A nanobody against ribosomal protein eL22

The starting design is a nanobody of 113 residues, modelled in complex with eL22, a protein of the large ribosomal subunit. All structures here are predictions, and every outcome is computed from them rather than measured.

Target sequence: MAVKPVSTPKAAKRVFKIDCSLPLGDSIFDMDNFQQYIASRIKVNGKTANLGEDIVVEADGDFLNVTTTIAFSKRYLKYLTKKFLKKNNFRDYMRVSATGSYTYTIKYFDLEGGDEEFEGEEEEN

Starting design: EVQLVESGGGVVQPGGSLRLSCVASRIPGLLRLVAWYRQTPGNQRDWLATIDIRGWTRYADSVKGRFTVSRDNAKNTVYLQMNSLRPEDTALYYCRDILRDYWGQGTLVTVSS

The two are predicted to dock like this:
């Protein structure tokens, strides 16, 4: 009796996008580094580096696209993106904002405005 | 008026070095996120290097290993040290305060024999 491999349940195909056009246009953001970080940090079945064919992370121009055929949350993508910004010392001046049903946009913020905007509505518990 | 002032440009031979300075005029507080760019006639500005308030730096591949960005917070000044200069480095060099979108007027660097 062969042991059947454990498989992740399939879900409807989704494409999540992160619009990096602003920091890329200012040439301070490394898309390859961002792509590698996201691809290496997404957990599938509790494990990193376990994307298989279920999750594809690709750059498309100024966008990072995460294509999924398994359950995957937009909020999880925001979380990983914030961690990348923190690791690269960008959290003091960059935020991740929801700008569409499956889209985030990286924006600058002005500290002299006094508001903590990096915890936008998409972070509601 | 608030502005950034670049200095240190000039004429140098290939293989030479220059150190550019970027000094803020009438800006409240320290420069937090500063980038250097250069532009040749008829072309878009090319990003070269970025430095943040903590001293973290990033470089374009075209200048990595030859250019170094640094800062002196006591003087609220950002520098671009350019070594092993080549004729293709001839350009107008700008600094920019990214968060406030302030640009300098530029300083000209000419590399020729």
């Amino acid at each position: 009796m062969a042991v059947k491999p454990v498989s992740t349940p399939k879900a409807a195909k989704r494409v999540f996008k992160i619009d990096c056009s602003l920091p890329l246009g200012d040439s301070i953001f490394d898309m390859d580094n961002f792509q590698q970080y996201i691809a290496s940090r997404i957990k599938v079945n509790g494990k990193t580096a376990n994307l298989g064919e279920d999750i594809v992370v690709e750059a498309d121009g100024d966008f990072l696209n995460v294509t999924t055929t398994i359950a995957f949350s937009k909020r999880y993508l925001k979380y990983l993106t914030k961690k990348f910004l923190k690791k690269n010392n960008f959290r003091d001046y960059m935020r991740v904002s929801a700008t569409g049903s499956y889209t985030y946009t990286i924006k600058y913020f002005d500290l002299e405005g006094g508001d903590e905007e990096f915890e936008g509505e998409e972070e509601e518990n | 008026e608030v502005q950034l002032v670049e200095s240190g440009g000039g004429v140098v031979q290939p293989g030479g070095s220059l150190r550019l300075s970027c000094v803020a005029s009438r800006i409240p507080g320290l420069l937090r996120l500063v980038a250097w760019y250069r532009q040749t006639p008829g072309n878009q500005r090319d990003w070269l290097a970025t430095i943040d308030i903590r001293g973290w730096t990033r470089y374009a591949d075209s200048v990595k290993g030859r250019f170094t960005v640094s800062r002196d917070n006591a003087k609220n000044t950002v520098y671009l040290q350019m070594n092993s200069l080549r004729p293709e480095d001839t350009a107008l060099y700008y600094c920019r305060d990214i968060l406030r979108d302030y640009w300098g007027q530029g300083t000209l660097v000419t590399v020729s024999s």

Numbering runs sequentially along each chain and follows no antibody scheme. The binder's CDR1 rests R32 on target L111 and L33 on target Y93. In CDR2, T50 touches target I28, D52 touches Y93, and R58 lies against I28 and D30, while R54 forms a hydrogen bond to N89 and a salt bridge with D92. In CDR3, I98 and L99 lie on target Y108 and Y93, and R96 and R100 form salt bridges with target D26 and E112. Framework residue W47 meets target S27.

Trial 1 makes the mutation L33N, at the CDR1 leucine that rests on target Y93. Under L33N, predicted binding to the target is worse. The variant has no reliable pose, so its contacts cannot be read. A small polar amide is probably a poor substitute for leucine against an aromatic ring.

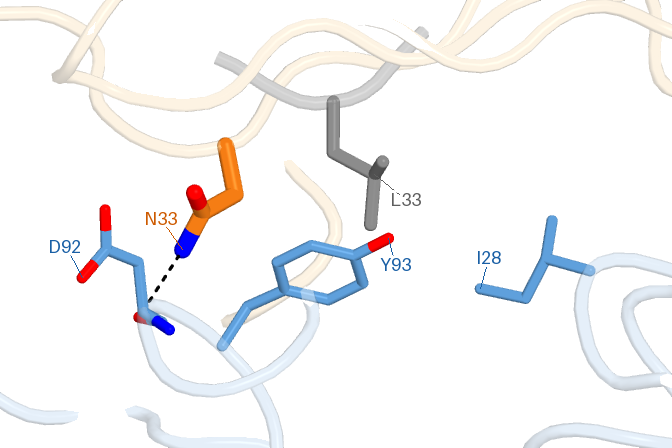
L33N is shown with target I28, D92 and Y93, with the old side chain gray, the new one orange and the target's residues blue. The close-ups each come from a single predicted structure, whose polar contacts are dashed; some don't hold up in repeat predictions, and the text doesn't count them.

Trial 2 is R96L, which replaces the CDR3 arginine paired with target D26. Next to the best design so far, still the starting one, the variant is predicted to bind worse. Its placement is uncertain, but leucine cannot form a salt bridge, and leaving the aspartate without a partner is a likely cost.

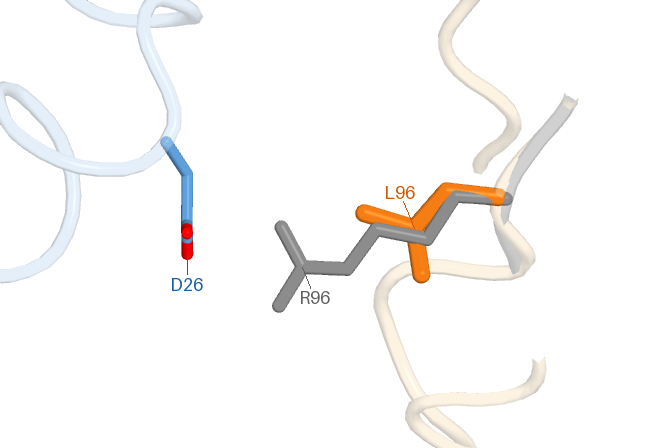
R96L is shown with target D26, with the variant laid onto the earlier design's pose.

Trial 3 combines D52L, W56T and I98Y. Binder D52 touches target Y93, W56 has no steady partner, and I98 lies on target Y108. In silico, affinity declines relative to the best design so far. No dependable complex emerges, and the loss cannot be assigned to any one of the three mutations.

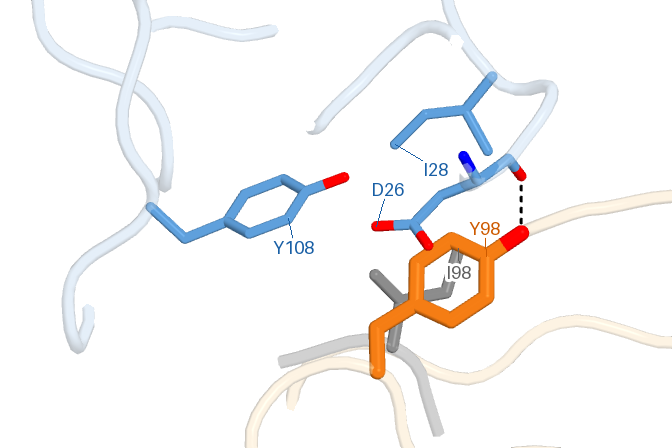
I98Y is shown with target D26, I28 and Y108.

Trial 4, R32E, reverses the charge of the CDR1 residue that leans on target L111. Under this mutation, predicted binding is essentially unaffected, and the starting design stays. The glutamate only grazes target Y93. Elsewhere, the backbone of binder I53 gains a hydrogen bond to Y93, and binder L99 reaches L111, which may make up for the arginine.

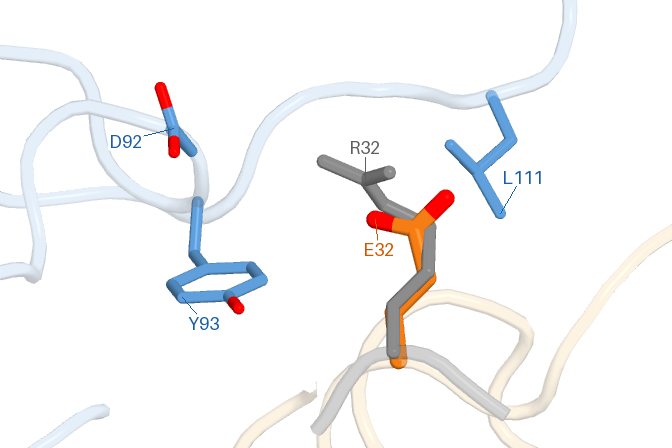
R32E is shown with target D92, Y93 and L111.

Trial 5 brings together L33I, D52Y and R58L. Binder L33 and D52 both touch target Y93, and R58 lies against target I28 and D30. The variant is expected to bind worse than the best design so far. It finds no convincing pose. A reshaped surface around Y93 or the lost charge at position 58 could be responsible, and this trial cannot separate them.

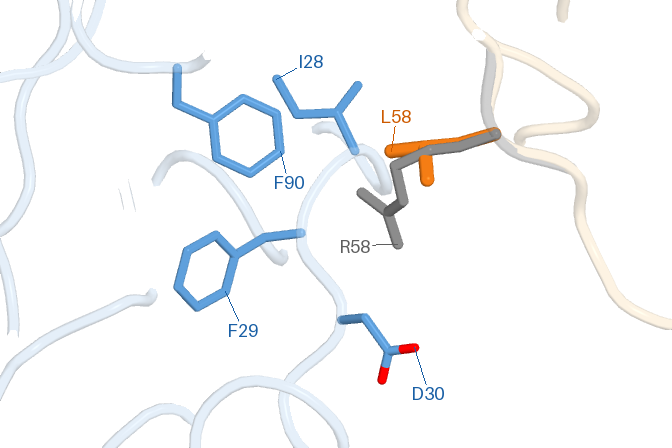
R58L is shown with target I28, F29, D30 and F90, with the variant laid onto the earlier design's pose.

Trial 6, L33D, puts an aspartate in place of the leucine on target Y93. Computed affinity falls below that of the best design so far, and the pose is unresolved. A carboxylate is costly to pull out of water, and a tyrosine ring probably offers it little in return.

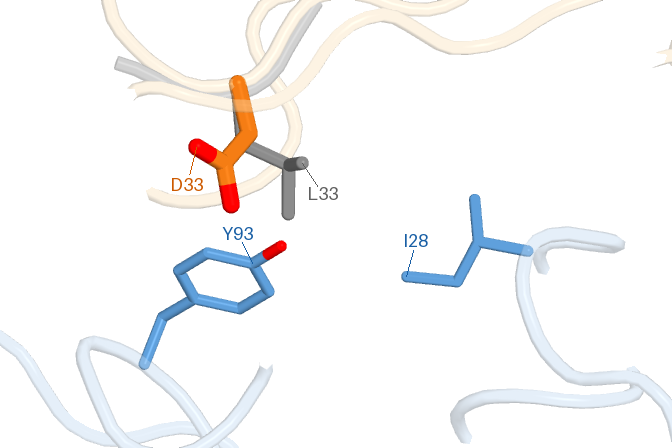
L33D is shown with target I28 and Y93, with the variant laid onto the earlier design's pose.

Trial 7, L33H, offers target Y93 a ring in place of that same leucine. Under L33H, modelled binding is worse, again without a trustworthy pose. Histidine can stack with tyrosine, but it is also polar. Together, the three single mutations here suggest that the position prefers a nonpolar side chain.

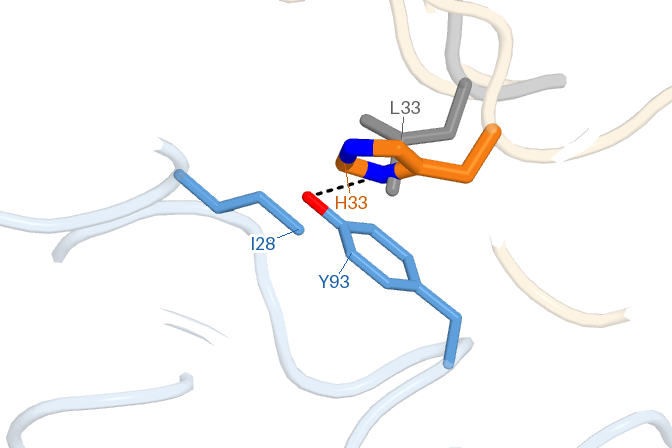
L33H is shown with target I28 and Y93.

Trial 8 is W56D, at the CDR2 tryptophan that has no consistent contact with the target. The variant is predicted to bind about as well as the best design so far and is not carried forward. The aspartate gains a hydrogen bond to target N89, but binder T50 and R58 both lose touch with target I28. The gain and the losses may roughly cancel.

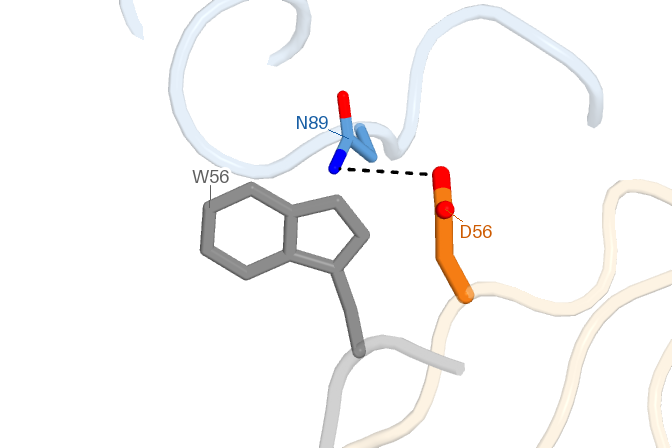
W56D is shown with target N89.

Trial 9, R100Q, removes the CDR3 charge that pairs with target E112. In silico, affinity is on par with the best design so far, which stays in place. The glutamine merely brushes target D110. The salt bridge to E112 therefore seems to contribute little, as is common for ion pairs exposed to water.

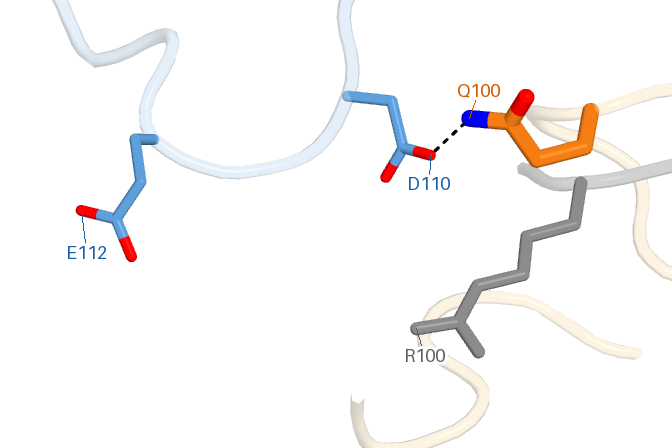
R100Q is shown with target D110 and E112.

Trial 10, R100K, swaps the same arginine, the partner of target E112, for lysine. Under R100K, predicted binding is better, and the mutation is carried forward. The lysine forms its salt bridge with target D110 instead. Since arginine and neutral glutamine fare alike, the benefit probably comes from where the charge lands.

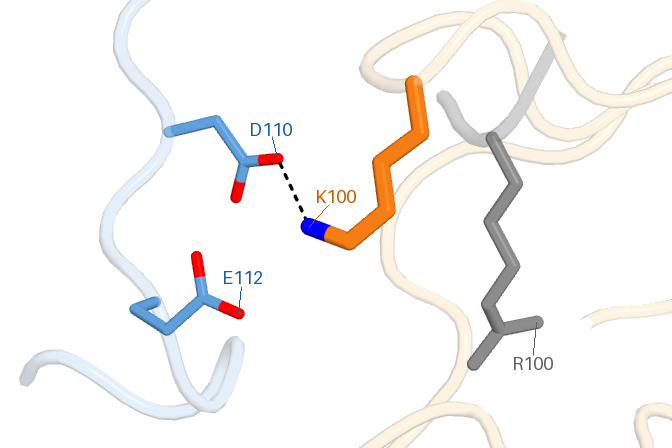
R100K is shown with target D110 and E112.

Trial 11 is R58E, at a CDR2 arginine that now makes only glancing contact with target I28. Next to the best design so far, the variant is predicted to bind worse, and it has no settled pose. So faint a contact does not explain the loss. Repulsion might, because target D30 lies close by.

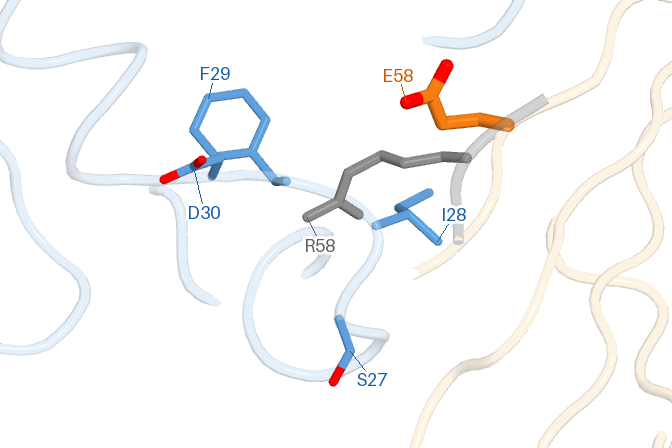
R58E is shown with target S27, I28, F29 and D30.

Trial 12 is W56H, at the tryptophan that in the current model rests on target N89. Computed affinity improves over the best design so far, and H56 is kept. The histidine also rests on N89, while binder R32 loses a hydrogen bond it had been making to the backbone of target D92. These contacts do not account for the gain, though a smaller, more polar ring may suit the asparagine.

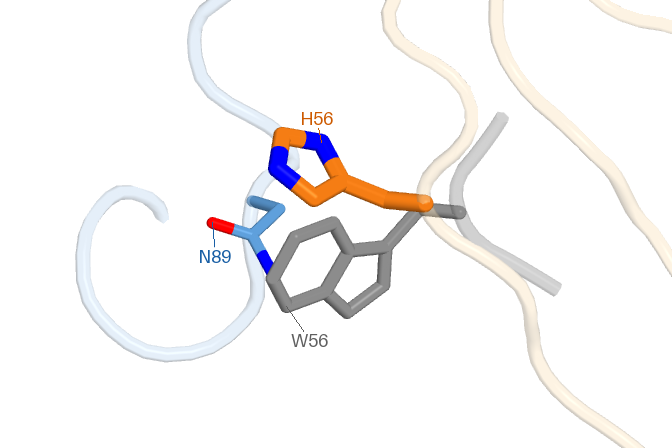
W56H is shown with target N89.

Trial 13 combines D52S, R58W and R96N. Binder D52 touches target Y93, R58 now lies on target F90, and R96 pairs with target D26. Under these mutations, predicted binding is far worse, with no credible pose. The result agrees with earlier losses on removing the positive charge at position 58 or 96, but no single mutation can be blamed.

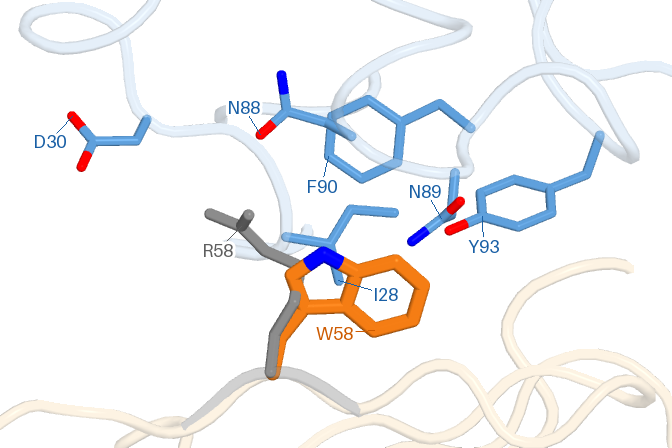
R58W is shown with target I28, D30, N88, N89, F90 and Y93, with the variant laid onto the earlier design's pose.

Trial 14 makes G29F, T50A and L99Y. Binder G29 just reaches target E112, T50 touches target I28, and L99 lies against target Y93 and Y108. The variant is expected to bind far worse than the best design so far, and it cannot be placed reliably. The new rings may crowd the interface, or the alanine may leave a gap, but these effects are not tested separately.

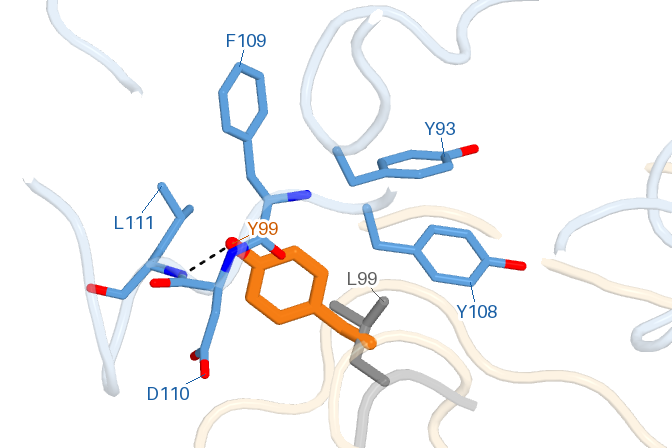
L99Y is shown with target Y93, Y108, F109, D110 and L111.

Trial 15, R96K, puts lysine in place of the arginine paired with target D26. In silico, affinity improves over the best design so far, and the mutation is retained. The salt bridge to D26 persists, so the contacts alone do not explain the gain. Given the loss with leucine, the site appears to need a positive charge, and lysine's compact tip may fit it more easily.

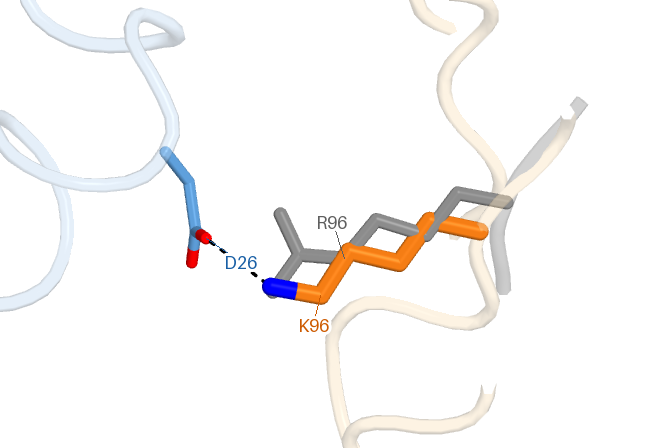
R96K is shown with target D26.

Trial 16 combines T50L, R54Y and R58K in CDR2. Binder T50 touches target I28, R54 forms a salt bridge with target D92, and R58 lies on target F90. Under these mutations, predicted binding is better, and all three are kept. L50 reaches F90 as well as I28, Y54 forms a hydrogen bond to D92, and K58 stays on F90. Binder D52 also gains a hydrogen bond to target Y93. Fuller nonpolar packing with a positive charge preserved at position 58 is a plausible reason, but the credit belongs to the set.

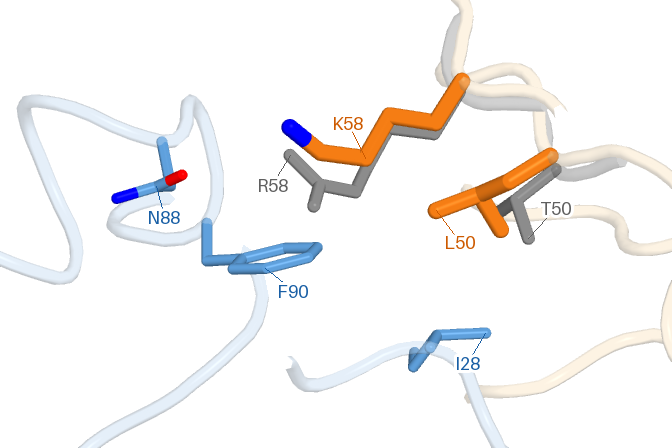
R58K and T50L are shown with target I28, N88 and F90.

This variant is the best overall, carrying T50L, R54Y, W56H, R58K, R96K and R100K. It is predicted to bind far better than the starting design, and its interface is modelled with confidence.

Final design: EVQLVESGGGVVQPGGSLRLSCVASRIPGLLRLVAWYRQTPGNQRDWLALIDIYGHTKYADSVKGRFTVSRDNAKNTVYLQMNSLRPEDTALYYCKDILKDYWGQGTLVTVSS

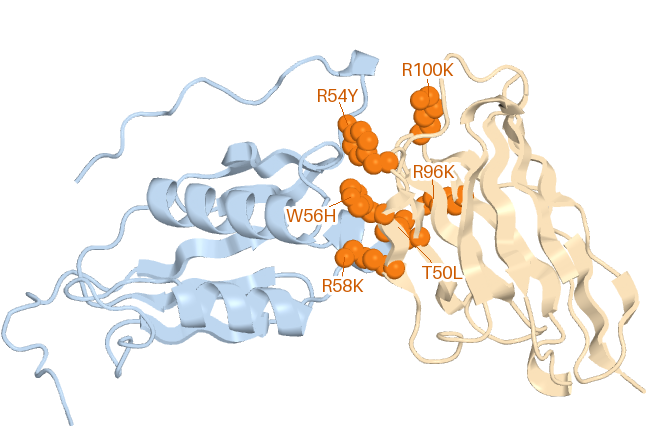
The whole final complex is shown with the target pale blue, the binder pale orange and the side chains that differ from the start as orange spheres.

The predictions favor a binder that covers the target's nonpolar side chains and meets the neighboring aspartates with well-placed partners. Target Y93 is central. Binder R32, L33, D52 and L99 gather around it, and D52 and the backbone of I53 form hydrogen bonds to it. Binder I98 and L99 cover target Y108, W47 and L50 cover target I28, and L50 and K58 meet target F90.

Among the polar contacts, the predictions favor lysine at binder position 96 for target D26 and lysine at 100 for target D110. Histidine at 56 is favored beside target N89. Tyrosine at 54 serves target D92, although it was tested only alongside other mutations. Binder position 32 tolerates a charge reversal, at least in the starting design.

The predictions argue against polar or charged replacements for binder L33, loss of the positive charge at 96, and an acidic side chain at 58. Every combination that replaced D52, I98 or L99 also lost predicted affinity, so those residues are worth keeping until single mutations show otherwise.